Target, a DUF3168 domain-containing protein from Hyphomicrobiales: MSALALQKAMGARLAGFPAVTDLVPPANIVDAHGRPARFPSVILGDGQEVAADLTFERRHVTVFVDLHVWDRSPSFTSTKAIAGAIRAALHGDDLVLDEGRLLDLKHAGTRYLRDPDGQTAHAVVTIEALVEETRP

Starting design, a 65-residue minibinder: SVRDRLDDDFAEAYRQARREAYARGYDDFDPREIARALREALESLDEPDASTRRAYREAIERLLR

Backbone model:
Amino acid sequence: MSALALQKAMGARLAGFPAVTDLVPPANIVDAHGRPARFPSVILGDGQEVAADLTFERRHVTVFVDLHVWDRSPSFTSTKAIAGAIRAALHGDDLVLDEGRLLDLKHAGTRYLRDPDGQTAHAVVTIEALVEETRP
Amino acid sequence: SVRDRLDDDFAEAYRQARREAYARGYDDFDPREIARALREALESLDEPDASTRRAYREAIERLLR
């Protein structure tokens, strides 16, 4: 369950990382779907697992996780600041997973989306991880 | 076991290569850095048998392909 273990570890890291929590209340960093009720927020979105082309005894999986940043703002200034803090928090290999071993964690890309009414800014921050799975 | 040790050495080599690339300001790194670290790990083993040497060399070959 590499994506679940990674998502849990990422959520805990964001909620404890001052550069993130100075911008986003920890209570607004949630594992949910859809538009948030509170702003600013970070919603840990769906992940995608892709088998890594590595031929070692333990299975390796590349996991892509989308983090959805939302704020009530007519510009992307706050969502860009939050995305930058997320990237700083989710860098390198120092997350401890409940199962499996994280080998790499990096930013794969960020895109900014405009709400048609001009009142809500939305960013999708994609994080890419290489995870070594524990076998039962 | 030899295979558990190899997997652990690979994980450490990968992490080390990523840390070194990040310290130099790079987002990516050359798989030859991992291969070098695995060669060093093999050389640090105390009298490895032929099966152990073959496992490390095969892993290195796969990384460089």
């Amino acid at each position: 369950m590499s994506a679940l273990a990674l998502q849990k570890a990422m959520g805990a890291r964001l909620a404890g990382f001052p550069a993130v929590t100075d911008l986003v209340p920890p209570a607004n960093i949630v594992d949910a779907h859809g538009r948030p009720a509170r702003f600013p927020s970070v919603i840990l979105g769906d992940g995608q697992e892709v088998a890594a082309d590595l031929t070692f005894e333990r299975r390796h999986v590349t996991v892509f996780v989308d983090l959805h940043v939302w704020d009530r703002s007519p510009s992307f200034t706050s969502t860009k600041a939050i995305a930058g803090a997320i990237r700083a928090a989710l860098h390198g290999d120092d997350l401890v997973l409940d199962e499996g071993r994280l080998l790499d964690l990096k930013h794969a890309g960020t895109r900014y989306l405009r709400d048609p009414d001009g009142q809500t800014a939305h960013a999708v921050v994609t994080i890419e991880a290489l995870v070594e799975e524990t076998r039962p | 076991s030899v295979r558990d040790r190899l997997d652990d050495d690979f994980a450490e080599a990968y992490r080390q290569a990523r840390r070194e690339a990040y310290a130099r300001g790079y987002d990516d790194f050359d798989p030859r850095e991992i291969a070098r670290a695995l060669r060093e790990a093999l050389e640090s083993l105390d009298e490895p048998d032929a099966s152990t040497r073959r496992a490390y060399r095969e892993a290195i070959e796969r990384l460089l392909r």

The site on the target comprises a loop from Asp53 to Arg58, neighbouring strand residues including His60, Arg101, Leu103 to His107 and Leu130, and an edge at Leu90 to Gly92. The binder lays its first helix across this surface, while its third helix meets the loop. All structures and outcomes here come from computation, and no affinity is measured. Each mutant is built on, and compared with, the running best.

## Mutant 1

The first mutant is p.Arg3Met/p.Asp7Thr/p.Arg15Leu. Binder Arg3, Asp7 and Arg15 form salt bridges with target Glu57, Arg58 and Asp93, respectively, and Asp7 also hydrogen-bonds to the loop backbone. Predicted affinity decreases, so the starting design remains the running best. No reliable binding mode emerges, plausibly because three charged partners are removed at once.

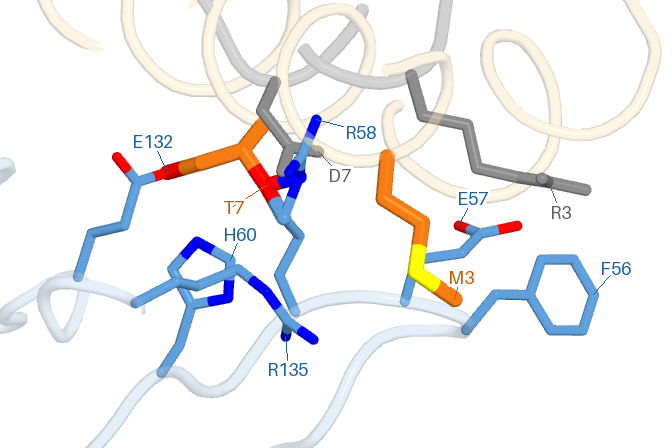
Replacements p.Arg3Met/p.Asp7Thr near target Phe56, Glu57 and Arg58, with old side chains gray, new ones orange and target residues blue. The close-ups each come from a single predicted structure, whose polar contacts are dashed; the text follows the consensus of the predictions, so the two can differ.

## Mutant 2

In p.Asp4Ser/p.Phe10Leu/p.Glu12Asp, binder Asp4 initially pairs with target Arg58, Phe10 lies against target Leu54, Phe56, His60 and Leu103, and Glu12 has no stable partner. Predicted affinity increases greatly, and this becomes the running best.

Ser4 rests on target Glu57, Leu10 keeps only His60 and Leu103, and Asp12 stays free. Elsewhere, binder Arg3 reaches target Phe56, and binder Asp27 and Phe29 engage target Arg87 and Asp104. The smaller leucine may let the helix settle differently, although no replacement is isolated.

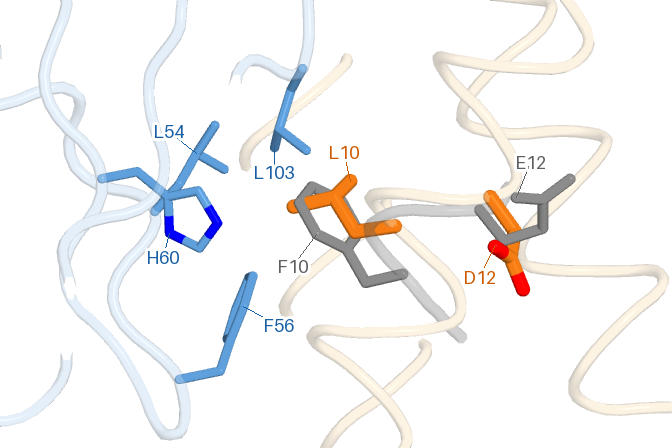
Replacements p.Phe10Leu/p.Glu12Asp, with target Leu54, Phe56, His60 and Leu103.

## Mutant 3

Next comes p.Asp7Asn/p.Asp8Glu, on the first helix. Both aspartates pair with target Arg58; Asp7 also hydrogen-bonds to the loop backbone, and Asp8 pairs with target Arg101. These replacements are expected to reduce affinity sharply, and the complex cannot be modelled with confidence. Asparagine removes a charge and glutamate extends one, either of which could upset the network around Arg58.

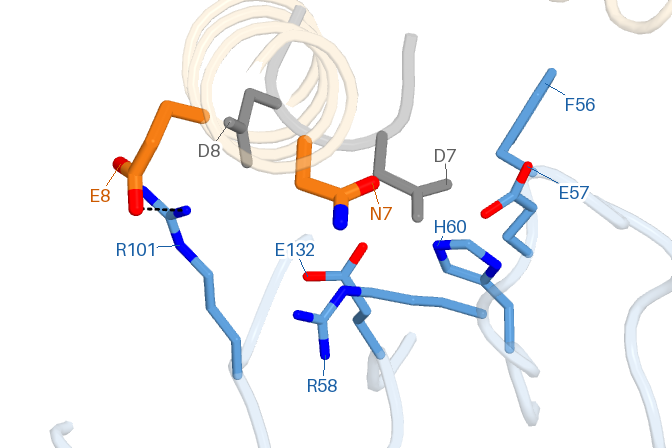
Replacements p.Asp7Asn/p.Asp8Glu, with target Glu57, Arg58 and Arg101.

## Mutant 4

With p.Ser4Arg/p.Phe29Ile/p.Glu58Ser, the outgoing Ser4 and Phe29 touch target Glu57 and Asp104, respectively, while binder Glu58 has no steady contact. Predicted affinity decreases. Arg4 and Ser58 find no partner, Ile29 only grazes target Asp104, and binder Arg3 and Leu6 leave target Phe56. A positive charge near target Arg58 may disturb the fit along the loop.

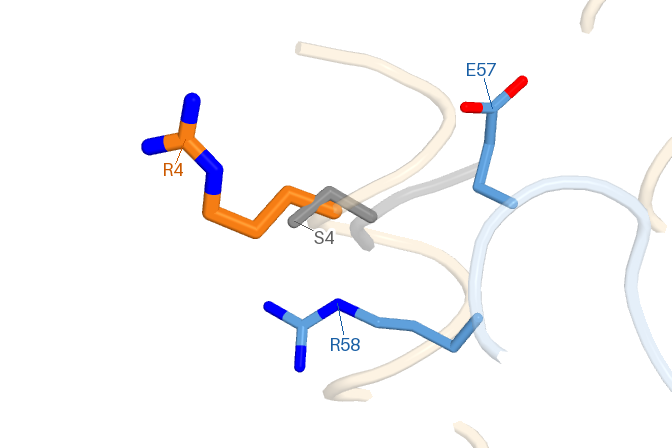
Replacement p.Ser4Arg, with target Glu57 and Arg58.

## Mutant 5

In p.Arg15Tyr/p.Ala59Gln, binder Arg15 sits near the like charge of target Arg101, and Ala59, on the third helix, lies against target Phe56. A large decrease in predicted affinity follows, with no dependable placement of the binder. Any relief of repulsion seems outweighed, perhaps because glutamine is too long for the space beside Phe56.

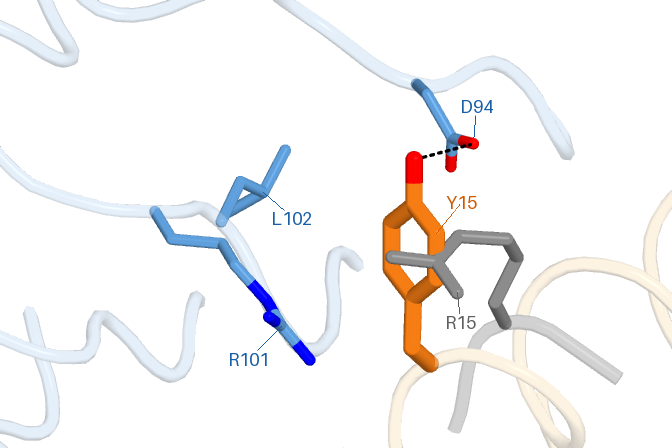
Replacement p.Arg15Tyr, with target Asp94, Arg101 and Leu102.

## Mutant 6

The pair p.Leu10Phe/p.Phe29Leu exchanges residue types between two positions. Binder Leu10 touches target His60 and Leu103, and Phe29 touches target Asp104. Predicted affinity decreases substantially. Phe10 regains target Leu54 and Phe56, and Leu29 keeps Asp104, but binder Leu63 loses Leu54. The ring at position 10 may crowd out the third helix, so broader contact need not mean better fit.

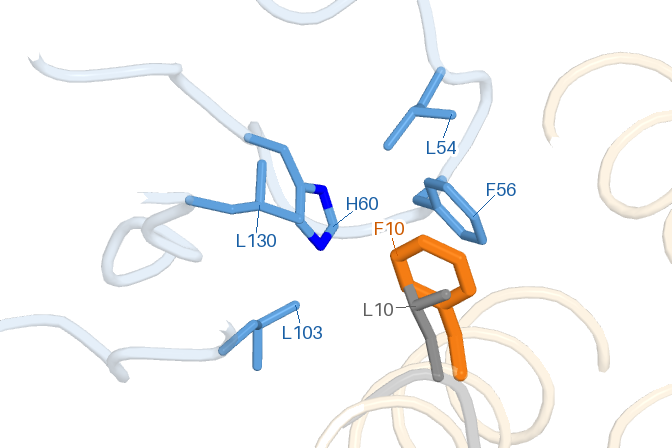
Replacement p.Leu10Phe, with target Leu54, Phe56, His60 and Leu103.

## Mutant 7

Two tyrosines change in p.Tyr14Ile/p.Tyr26Arg. Binder Tyr14 covers target Leu103, Asp104 and Leu130, whereas Tyr26 just brushes target His91. The mutant is expected to reduce affinity strongly, and its binding mode is uncertain. Isoleucine probably cannot span the largely nonpolar strand surface as the ring does, though Arg26 may contribute.

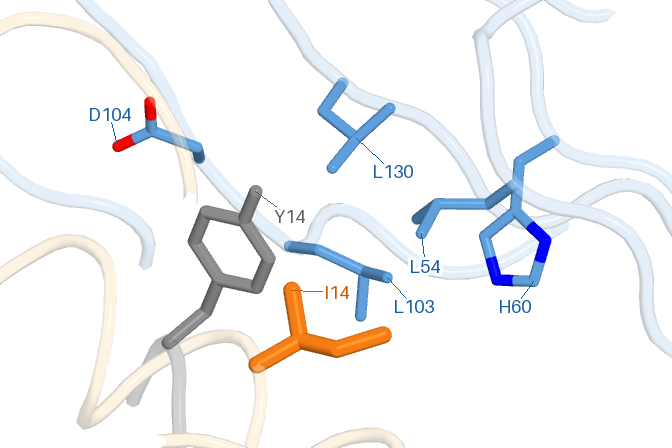
Replacement p.Tyr14Ile, with target Leu103, Asp104 and Leu130.

## Mutant 8

In p.Ser4Lys/p.Leu63Ile, binder Ser4 contacts target Glu57 and Leu63 contacts target Leu54. Here predicted affinity decreases. Lys4 has no lasting partner, and Ile63 hardly reaches Leu54. As with Arg4, binder Arg3 and Leu6 lose target Phe56, and Asp7 loses its hydrogen bond to the Glu57 backbone. The repeated pattern suggests that a base at position 4 shifts the helix.

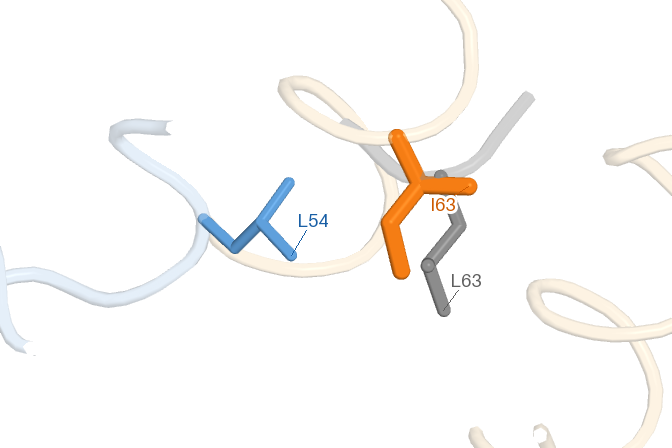
Replacement p.Leu63Ile, with target Leu54.

## Mutant 9

Three first-helix positions change in p.Arg3Leu/p.Ala11Phe/p.Arg18Gln. Binder Arg3 lies on target Phe56 and Glu57, Ala11 lies on Arg101, and Arg18 pairs with Asp94 and Asp104. Predicted affinity decreases steeply, leaving no trustworthy complex. Phenylalanine may not fit against target Arg101, and glutamine offers no charge to the aspartates.

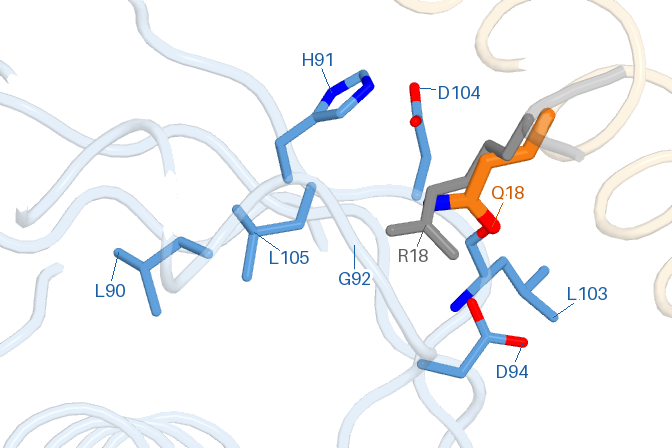
Replacement p.Arg18Gln, laid onto the earlier design's pose, with target Asp94 and Asp104.

## Mutant 10

In p.Leu10Phe/p.Asp12Glu/p.Ala55Ser, only binder Leu10 has steady target contacts, with His60 and Leu103. The combination is expected to reduce affinity markedly, and the binder has no well-defined position. Phe10 is shared with mutant 6, which strengthens the case for leucine without isolating it.

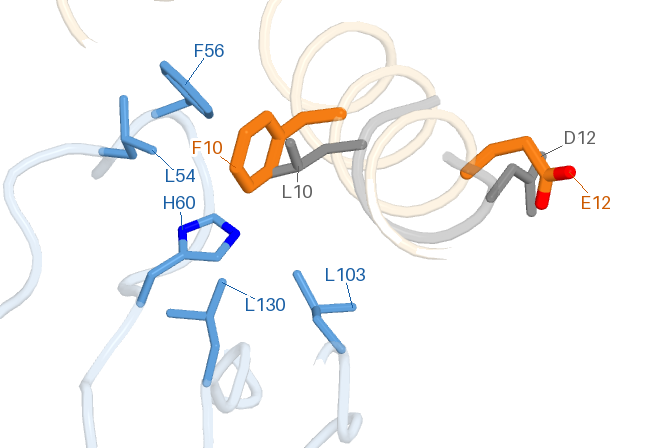
Replacements p.Leu10Phe/p.Asp12Glu, with target Phe56, His60 and Leu103.

## Mutant 11

Both residues replaced in p.Arg18Glu/p.Phe29Tyr rest on target Asp104, and Arg18 forms salt bridges with it and with target Asp94. The result is a large decrease in predicted affinity, without a credible bound structure. Glutamate would face two acids, making repulsion a likely cause, though the added tyrosine hydroxyl could also matter.

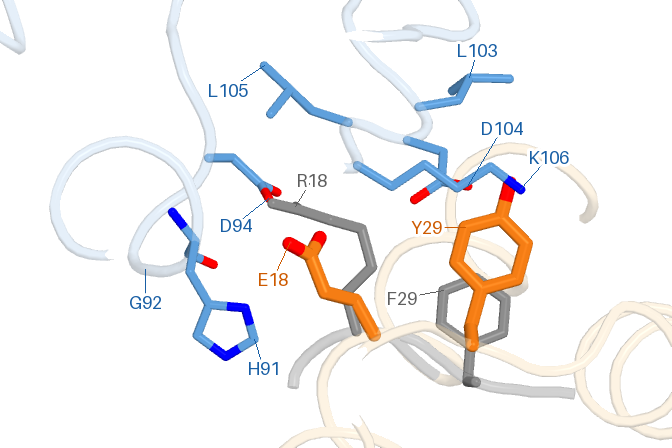
Replacements p.Arg18Glu/p.Phe29Tyr, laid onto the earlier design's pose, with target Asp94, Asp104 and Lys106.

## Mutant 12

In p.Leu6Phe/p.Asp28Ala/p.Leu63Asn, binder Leu6 and Leu63 meet target Phe56 and Leu54, respectively, and Asp28 lies near the like charge of target Asp104. Predicted affinity decreases greatly, and the modelled arrangement is unreliable. A bulkier residue at position 6 and a polar one at 63 may both spoil nonpolar packing on the target loop.

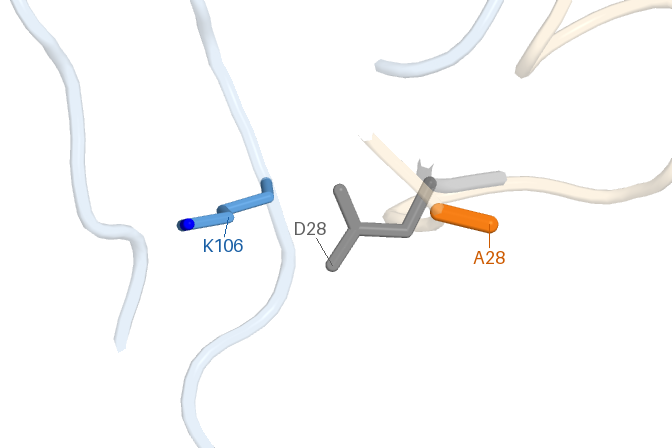
Replacement p.Asp28Ala, laid onto the earlier design's pose, with target Lys106.

## Mutant 13

The replacements p.Leu6Ile/p.Phe29Met alter binder residues that touch target Phe56 and Asp104, respectively. They are expected to reduce affinity considerably, and no convincing complex forms. Both positions stay hydrophobic, so side-chain shape may matter, but the contacts do not settle the cause.

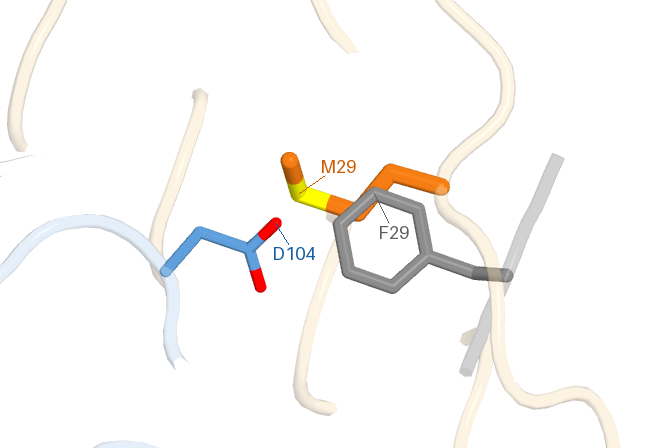
Replacement p.Phe29Met, with target Asp104.

## Mutant 14

In p.Ser4Ile/p.Arg18Tyr/p.Phe29Tyr, binder Ser4 touches target Glu57, Arg18 pairs with target Asp94 and Asp104, and Phe29 rests on Asp104. Predicted affinity decreases sharply, with the binder's placement unresolved. As in mutants 9 and 11, position 18 loses its positive charge beside an acidic patch, although other replacements accompany it each time.

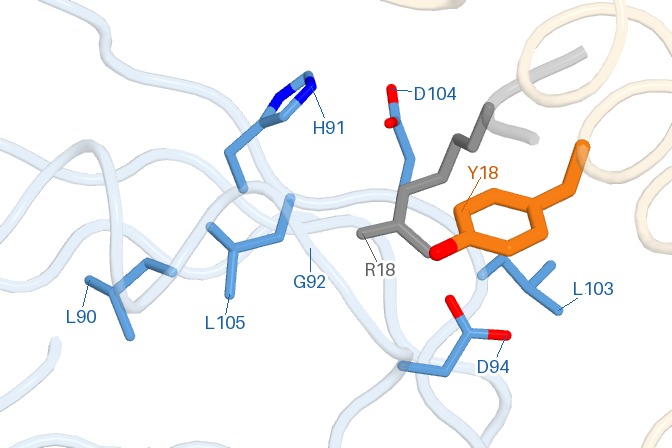
Replacement p.Arg18Tyr, laid onto the earlier design's pose, with target Asp94 and Asp104.

## Mutant 15

With p.Ser4Glu/p.Ala55Leu, the outgoing Ser4 touches target Glu57, while binder Ala55 has no stable contact. This pair is expected to enhance affinity and becomes the running best. Glu4 lies against Glu57 despite their like charges, Leu55 lightly touches target Phe56, and binder Arg3 gains a hydrogen bond to the Phe56 backbone. Nearby target Arg58 may offset the repulsion, and leucine may help enclose Phe56.

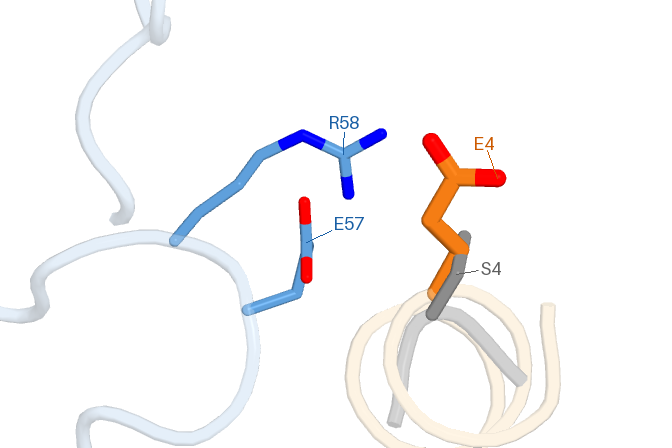
Replacement p.Ser4Glu, with target Glu57 and Arg58.

## Mutant 16

In p.Arg18Lys/p.Tyr26Val, binder Arg18 pairs with target Asp94 and Asp104 and hydrogen-bonds to the Gly92 backbone, while Tyr26 grazes target His91. Predicted affinity increases, and both replacements are carried forward.

Lys18 stays against Asp104 without the salt bridges or hydrogen bond, and Val26 still skims His91. Binder Asp27 leaves target Arg87 to contact Lys106 and hydrogen-bond to the His107 backbone. The gain may come from this repositioned binder loop, with lysine preserving a positive charge near the acids.

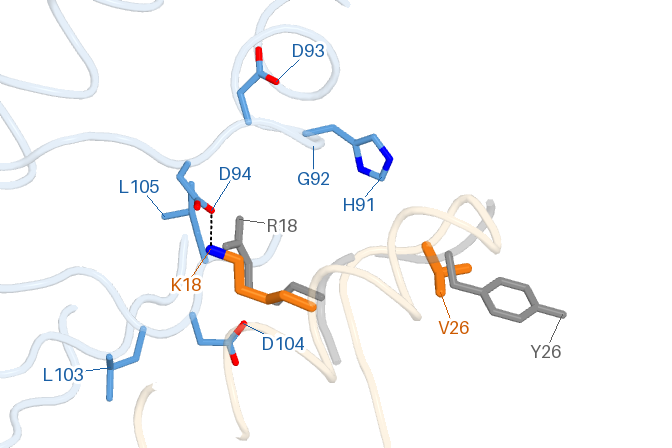
Replacements p.Arg18Lys/p.Tyr26Val, with target His91, Gly92, Asp94 and Asp104.

## The best design and what the target favors

Mutant 16 is the best design overall: SVRERLDDDLADAYRQAKREAYARGVDDFDPREIARALREALESLDEPDASTRRLYREAIERLLR

It differs from the start by p.Asp4Glu/p.Phe10Leu/p.Glu12Asp/p.Arg18Lys/p.Tyr26Val/p.Ala55Leu. Its interface is modelled confidently, and its predicted affinity is far higher.

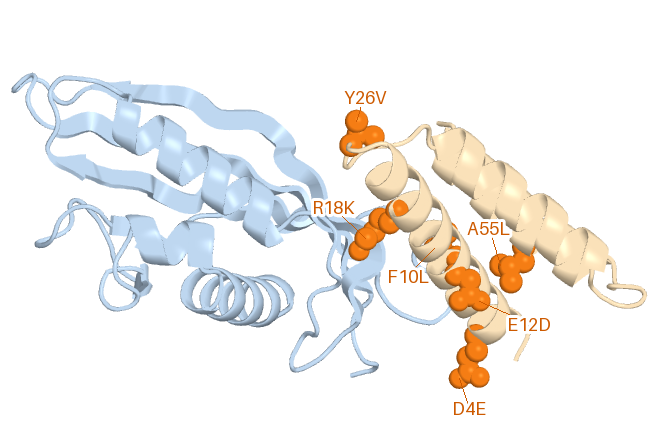
The final complex, with the target pale blue, the binder pale orange and side chains that differ from the start as orange spheres.

Because replacements are always combined, preferences at single positions remain inferences. Along the target loop, the predictions favor enclosing Phe56 with binder Arg3, Leu6, Leu55 and a small Ala59, and covering target Leu54 with binder Leu63. They favor aspartates at binder positions 7 and 8 for target Arg58 and Arg101, with glutamate or serine at position 4.

Across the strands, they favor binder Leu10 against target His60, a small Ala11 against Arg101, and aromatic Tyr14 over Leu103 and Leu130. Target Asp104 appears best served by binder Phe29 and a positive residue at 18, while binder Asp27 and Asp28 meet target Lys106.

The predictions argue against a base at binder position 4, extra bulk at 10, 11 or 59, and loss of charge at 3, 7 or 18. Even conservative substitutions for Leu6, Phe29 and Leu63 appear only in mutants with lower predicted affinity.